The target was ribosome-binding factor A from the Parcubacteria group.

Target sequence: MSFRIKQINEQLRNDLAMLISEVAPFKDGLITITNVKTSPDLKNAKIYISVIPENHTGSALKVLRKNIKLLTSELRQKVHMKYIPRLSFHMDEKIKYMNEIDDVLRKIEKEDGRDNEENPSQDKKNG

Starting minibinder sequence: DDKEEKIKKLIKIFKKLAKKKTKYKKLAKKIKKSGGNPEKYEKLIELIEILAYMIKQIKNHLKKKLKQ

A model of the two together, with the target as the first chain:
């Protein structure tokens, strides 16, 4: 990924996070931008979101998509760019992987505690 | 009143995400030291970055609400 695309992604993430809170407020939670992927030709940008609390991502996507022309117009005024990438909003699927990691961590924490107590003084072996 | 309840809820979520980020960092260290799956390590680093962005946006939102 080029340095210019990285700068555009960071700028879009910051500017859209502010604009969404101002012009497309969401009653049922806080919309967070978790990733931005701008195409190499700079014509399209995928905006990945999550909602806090998590249960409202579908409704948040509807609100963002309904307001996409307004968000694009406000973004164009703010950044003074002649061409703004065409925005599209998507659910961040990596949140699903977080649930898997959380389950693994819960098992490890219980096993570490149980294993330490299970073998306090009887199995003192090398290895 | 409703504003105060929403602020309390966001603070609770902020604390939960901060603890989760710490747990993910510890797991990433274990995978790196054990020579574990590099693909799992990279995915975990991406999740840590996502948590950092969520935490930052909650903090900024809370600062805005407290100034109002």

All structures and all shifts in binding described here were predicted by computation, and none was confirmed by measurement.

## Candidate 1: Lys64 to Arg

Lys64, in the binder's second helix, formed a salt bridge with the target's Glu22. With Lys64 to Arg in place, predicted binding was stronger than for the starting design.

The arginine packed against target Met18 and hydrogen-bonded to Ser21. Elsewhere, binder Met54 reached target Thr34, while binder Tyr53 lost its hydrogen bond to target Arg13. Arginine's broad guanidinium group probably suited this partly polar patch by combining packing with hydrogen bonding. This candidate became the parent, the best design so far and the base for further changes.

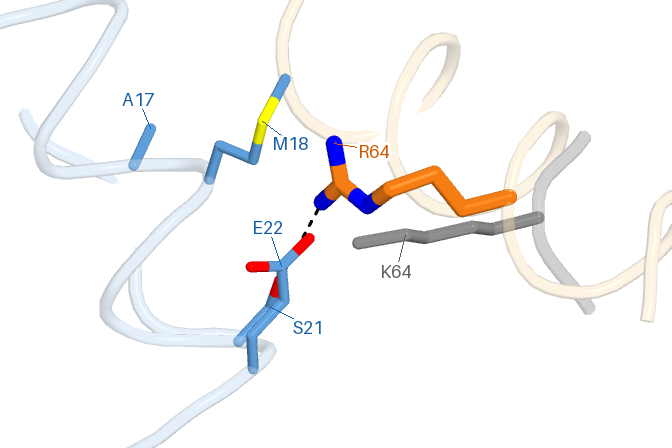
Lys64 to Arg beside target Ala17, Met18, Ser21 and Glu22, with the old side chain gray, the new one orange and target residues blue. Only one of the repeated predictions is pictured each time, with dashes for its possible hydrogen bonds; only those that persist from model to model count as bonds in the text.

## Candidate 2: Ile50 to Leu and Arg64 to Tyr

In the second helix, Ile50 lay against target Thr34, Lys94 and Met98, and Arg64 against Met18 and Ser21. With Ile50 to Leu and Arg64 to Tyr in place, the target was predicted to be engaged far worse than by the parent.

Leu50 kept the same partners, but Tyr64 found no stable contact, and the salt bridge from binder Glu46 to target Lys94 disappeared. Losing the arginine's interactions may have contributed, although the two changes could not be judged separately. Neither was kept.

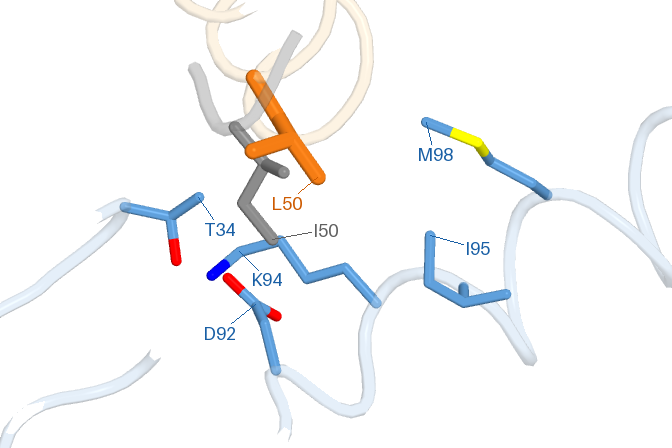
Ile50 to Leu among target Thr34, Asp92, Lys94, Ile95 and Met98.

## Candidate 3: Lys40 to Tyr

Lys40, in the second helix, only grazed target Tyr97. The prediction suggested that Lys40 to Tyr left the binder about as potent at binding as the parent.

The tyrosine rested against target Ile101, but this added hydrophobic contact at the edge of the interface was apparently worth little. Lys40 stayed.

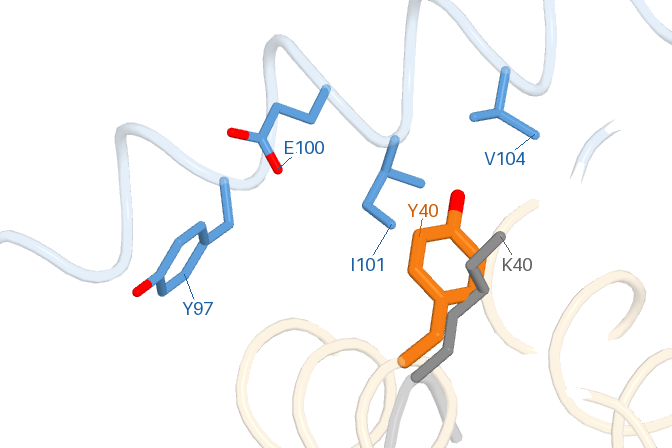
Lys40 to Tyr near target Tyr97, Glu100, Ile101 and Val104.

## Candidate 4: Ile13 to Leu and Lys23 to Met

In the binder's first helix, Ile13 touched target Ile52 and Pro53, and Lys23 formed a salt bridge with target Glu109. Under Ile13 to Leu and Lys23 to Met, computed affinity moved sharply downward.

Leu13 held Ile52 but lost Pro53, while Met23 exchanged the salt bridge for contact with target Leu105. Binder Ile58 also lost target Ile52. The altered shape at position 13, the missing charge at 23, or both could have been responsible. The parent was retained.

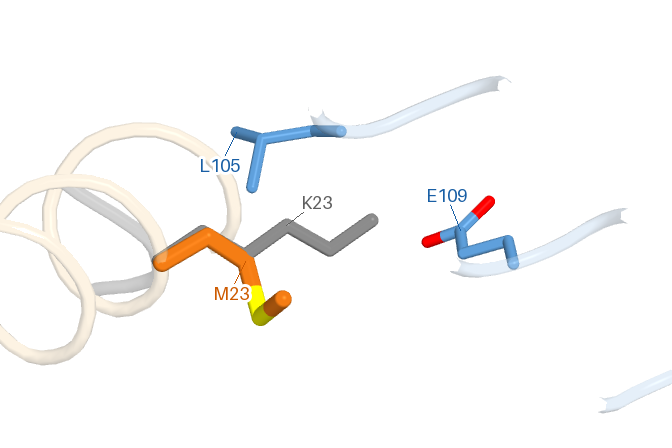
Lys23 to Met beside target Leu105 and Glu109.

## Candidate 5: Glu46 to Arg

Glu46, in the second helix, paired its negative charge with target Lys94. With Glu46 to Arg, the modelled complex seemed much more loosely bound.

The arginine still lay against Lys94, but without a salt bridge, and binder Leu47 lost contact with that lysine. Replacing an attractive pair with neighbouring positive charges probably outweighed the contacts gained elsewhere, such as binder Ile50 with target Ile95. The change was dropped.

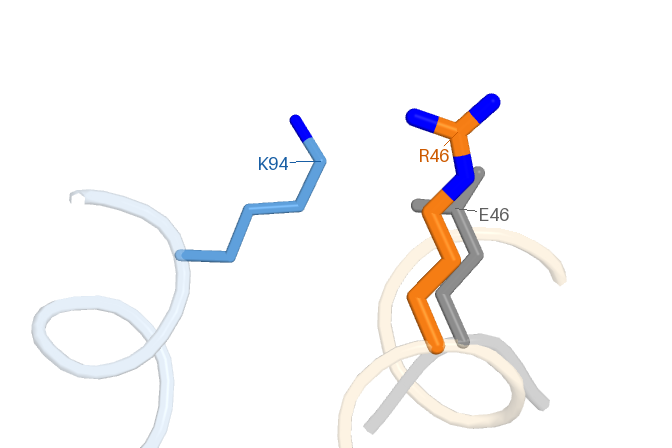
Glu46 to Arg next to target Lys94.

## Candidate 6: Leu51 to Phe

Leu51, in the second helix, rested on target Met98. With Leu51 to Phe in place, predicted binding was far weaker than for the parent.

The phenylalanine also touched Met98, but binder Tyr24 lost both its packing against that methionine and its hydrogen bond to the methionine's backbone. Binder Glu46 lost its salt bridge too. The larger ring seemed to crowd a site shared by both binder helices, and Leu51 was retained.

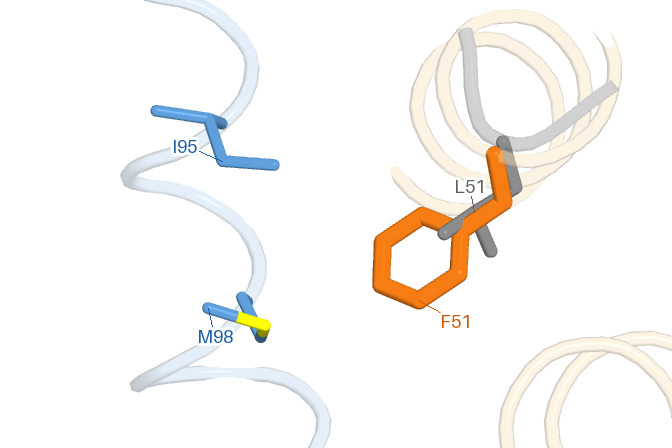
Leu51 to Phe beside target Ile95 and Met98.

## Candidate 7: Lys6 to Met

Lys6, early in the first helix, made only glancing contact with target Lys27. Lys6 to Met was predicted to render the binder less potent at binding than the parent.

The methionine settled against target Pro53, while binder Tyr53 regained its hydrogen bond to target Arg13 and lost contact with Thr34. These contacts did not clearly explain the decline. The change was not carried forward.

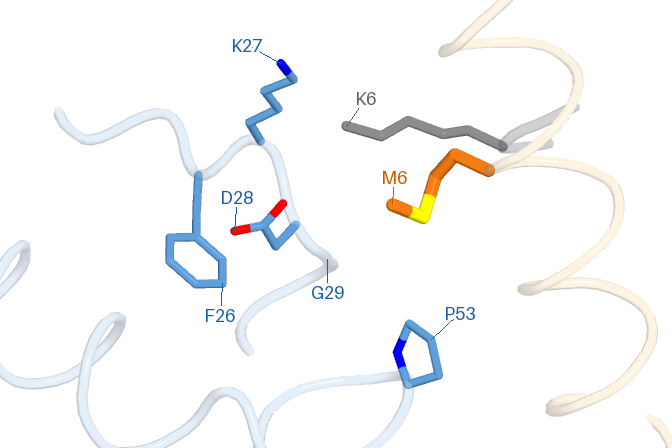
Lys6 to Met near target Phe26, Lys27, Asp28, Gly29 and Pro53.

## Candidate 8: Leu47 to Ser

Leu47, in the second helix, nestled against Lys94, Tyr97 and Met98 on a target helix. With Leu47 to Ser in place, the modelled target was engaged worse than by the parent.

The serine reached only Met98. A small polar side chain probably could not cover the nonpolar surface offered by the tyrosine ring and the lysine's carbon chain. Leu47 stayed.

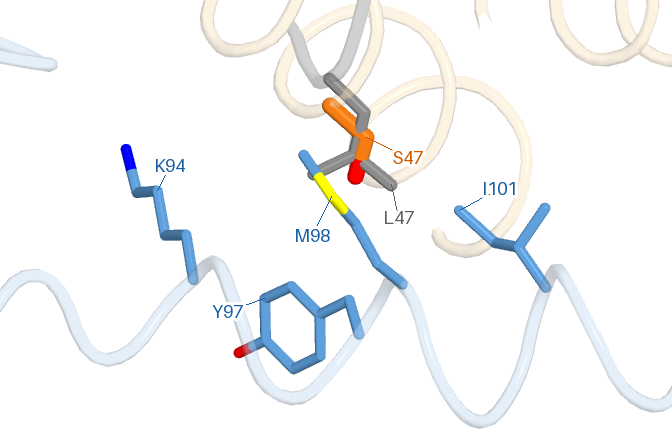
Leu47 to Ser facing target Lys94, Tyr97, Met98 and Ile101.

## Candidate 9: Ile13 to Leu

Binder Ile13, which packed against target Ile52 and Pro53, was now changed alone. Under Ile13 to Leu, predicted affinity fell steeply.

The leucine touched target Leu30 and Ile52 but not Pro53. Farther away, binder Glu46 lost its salt bridge, and binder Tyr53 and Met54 both lost target Thr34. Leucine matches isoleucine in size but branches one carbon farther out, so shape probably mattered here. The change was discarded. It could alone have accounted for candidate 4, which left the effect of Lys23 to Met unresolved.

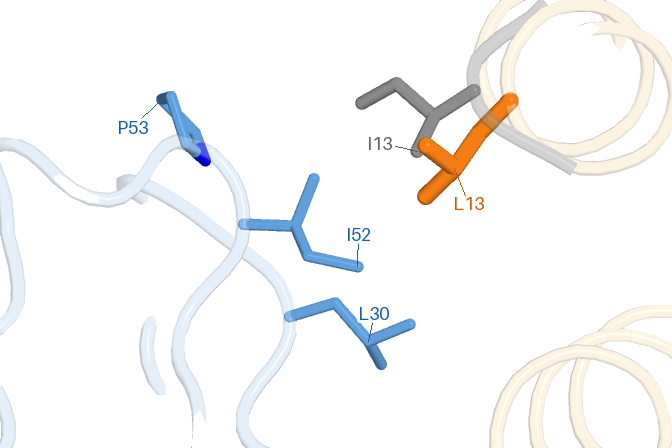
Ile13 to Leu beside target Leu30, Ile52 and Pro53.

## Candidate 10: Tyr53 to Ile

Tyr53, in the second helix, lay across target Arg13 and Thr34. With Tyr53 to Ile, the modelled complex seemed more tightly bound.

The isoleucine touched only Arg13. Binder Ile13 gained target Leu30 and binder Met54 gained Thr32, while binder Ile58 and His61 lost Ile52 and Leu30, respectively. The smaller side chain may have let its neighbours settle more favorably, though these mixed shifts gave no firm explanation. This candidate became the parent, carrying Arg64 and Ile53.

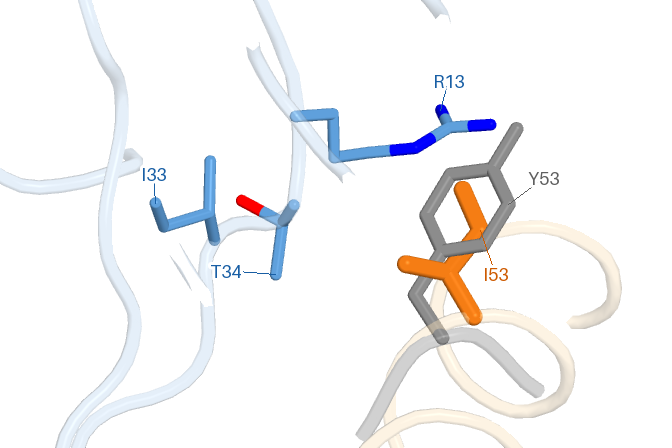
Tyr53 to Ile near target Arg13, Ile33 and Thr34.

## Candidate 11: Tyr24 to Phe and Ile58 to Thr

Tyr24, in the first helix, packed against target Met98, Ile101 and Leu105 and hydrogen-bonded to Asp102 and the Met98 backbone. Ile58, in the second, touched target Leu30. With Tyr24 to Phe and Ile58 to Thr in place, predicted binding was stronger than for the parent.

Phe24 packed against all of the tyrosine's partners without hydrogen bonds, and Thr58 still met Leu30. Binder His61 regained Leu30, and Arg64 traded target Met18 for a salt bridge with Glu22. The tyrosine hydroxyl thus seemed dispensable, but neither change could be credited alone. Both passed into the new parent.

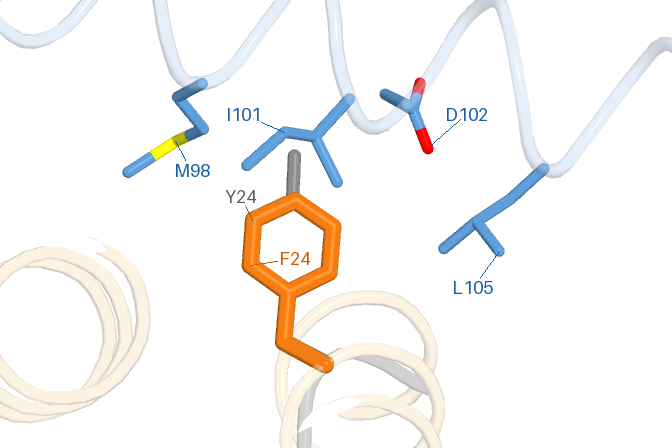
Tyr24 to Phe among target Met98, Ile101, Asp102 and Leu105.

## Candidate 12: Lys20 to Arg

Lys20, in the first helix, lay along target Met98 and Asp102. With Lys20 to Arg in place, the target was predicted to be engaged about as well as by the parent.

The arginine kept Met98 and formed a salt bridge with Asp102, while binder Phe24 lost contact with that aspartate. Gain and loss may have cancelled, and exposed salt bridges often add little because water competes for both charges. Lys20 was kept.

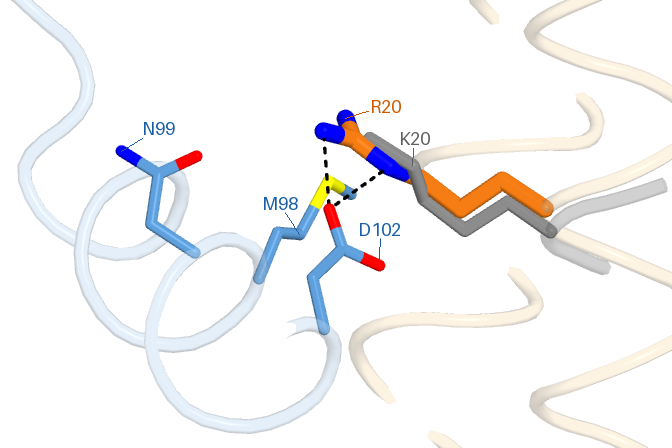
Lys20 to Arg beside target Met98, Asn99 and Asp102.

## Candidate 13: Phe24 to Trp

Binder Phe24 sat against target Met98, Ile101, Asp102 and Leu105. Phe24 to Trp was predicted to render the binder far less potent at binding than the parent.

The variant could not be placed reliably on the target, so its contacts were unknown. A site that had accepted tyrosine and phenylalanine may have lacked room for tryptophan's fused rings. Phe24 stayed.

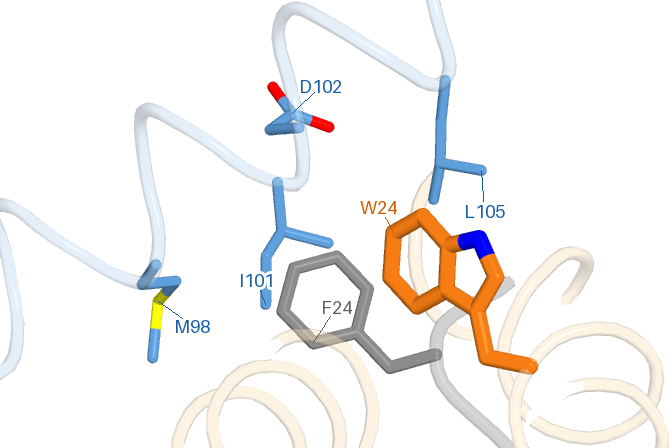
Phe24 to Trp, with the variant laid onto the parent's pose, near target Met98, Ile101, Asp102 and Leu105.

## Candidate 14: Leu47 to Gly

Binder Leu47 still covered target Lys94, Tyr97 and Met98. Under Leu47 to Gly, computed affinity dropped a long way.

No dependable bound arrangement emerged. Glycine removes the side chain and tends to destabilize helices, and either effect could have hurt. Together with the serine result, this suggested a need for hydrophobic bulk at position 47. The parent stood.

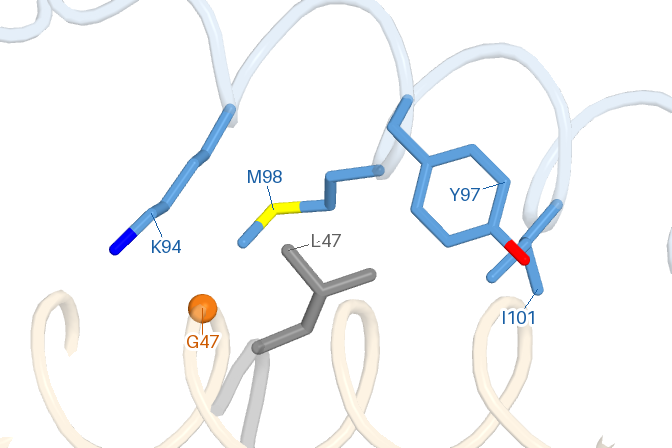
Leu47 to Gly, with the variant laid onto the parent's pose, facing target Lys94, Tyr97, Met98 and Ile101.

## Candidate 15: Lys23 to Tyr

Binder Lys23 formed the salt bridge with target Glu109. With Lys23 to Tyr, the predicted complex seemed far more loosely bound.

The tyrosine instead packed against and hydrogen-bonded to target Asp112, and the binder shifted on the target. Despite some new contacts, binder Leu10 and Ile13 lost target Leu30, and Ile13 also lost Ile52. The original charge pair may have helped hold the first helix in register. Lys23 was retained.

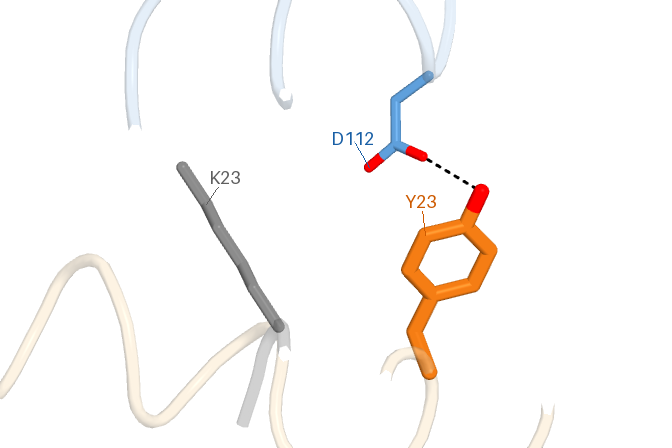
Lys23 to Tyr beside target Asp112, with the parent laid onto the new pose.

## Candidate 16: Lys6 to Tyr

In this parent, binder Lys6 just brushed target Gly29. With Lys6 to Tyr in place, predicted binding was about the same as for the parent.

The tyrosine likewise only skimmed Gly29, and binder Arg64 regained target Met18. Position 6 seemed to offer little direct grip, although the earlier methionine result suggested that not every replacement was harmless. The change was not adopted.

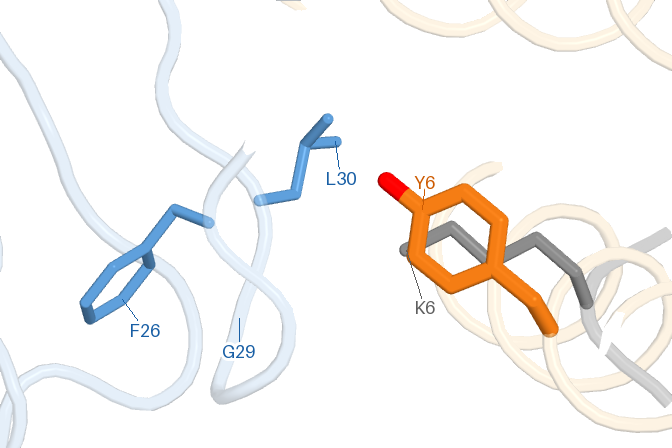
Lys6 to Tyr near target Phe26, Gly29 and Leu30.

## Candidate 17: Lys43 to Ala

Lys43, in the second helix, leaned on target Tyr97. With Lys43 to Ala in place, the modelled target was engaged about as well as by the parent.

The alanine scarcely reached Tyr97, and binder Arg64 lost its contact and salt bridge with target Glu22. Neither interaction therefore appeared essential. With nothing gained, the parent was kept.

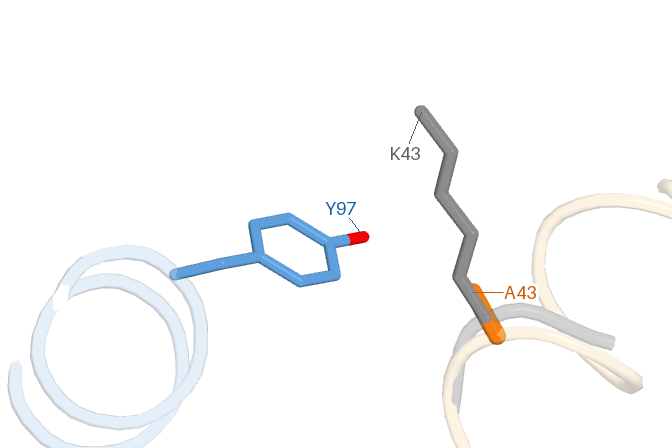
Lys43 to Ala next to target Tyr97.

## Candidate 18: Ile31 to Val

Ile31, in the first helix, had no persistent contact with the target. Under Ile31 to Val, predicted affinity did not move appreciably.

The valine also stayed clear of the target, so trimming a carbon here probably left the interface undisturbed. Ile31 remained.

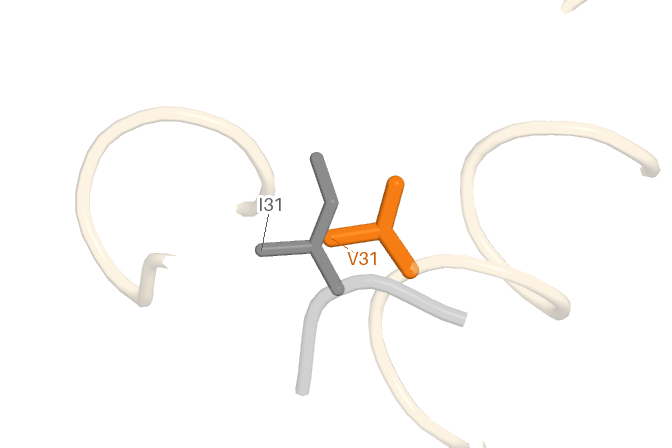
Ile31 to Val, with no target residue close enough to be drawn.

## The best design and what the predictions favored

Candidate 11 was the best design overall and was predicted to bind far better than the starting design. It carried Tyr24 to Phe, Tyr53 to Ile, Ile58 to Thr and Lys64 to Arg.

Final sequence: DDKEEKIKKLIKIFKKLAKKKTKFKKLAKKIKKSGGNPEKYEKLIELIEILAIMIKQTKNHLKRKLKQ

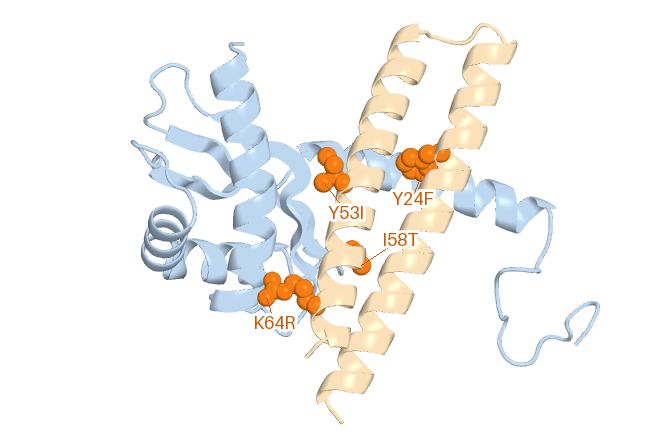
The whole final complex, with the target pale blue, the binder pale orange and the side chains that differ from the start shown as orange spheres.

The predictions favored closely fitted hydrophobic side chains on two target surfaces. The target helix running through Lys94, Tyr97, Met98, Ile101 and Leu105 was covered by binder Phe24, Leu27, Leu47, Ile50 and Leu51. Here the preference was for a single aromatic ring at 24 and for leucine at 47 and 51. The strands around target Leu30, Thr32, Thr34 and Ile52 were met by binder Leu10, Ile13, Leu17 and Met54, with isoleucine preferred to leucine at 13. Binder Thr58 and His61 also touched Leu30, and Gln57 hydrogen-bonded to the backbone of target Ile33. Several of these positions were never varied alone, so their roles were inferred from contacts.

Around that core, the predictions favored complementary charges, with binder Lys23 opposite target Glu109 and binder Glu46 opposite target Lys94. They also favored arginine at 64, beside target Ser21 and Glu22, and isoleucine over tyrosine at 53, against target Arg13. Binder positions 20, 31, 40 and 43 tolerated the changes tried without benefiting from them.

The predictions argued against extra bulk at 24 or 51, small residues at 47, altered branching at 13, a positive charge at 46, tyrosine at 23 and methionine at 6. Preserving the fit of the core and the charge pairs beside it generally counted for more than adding a contact at the edge.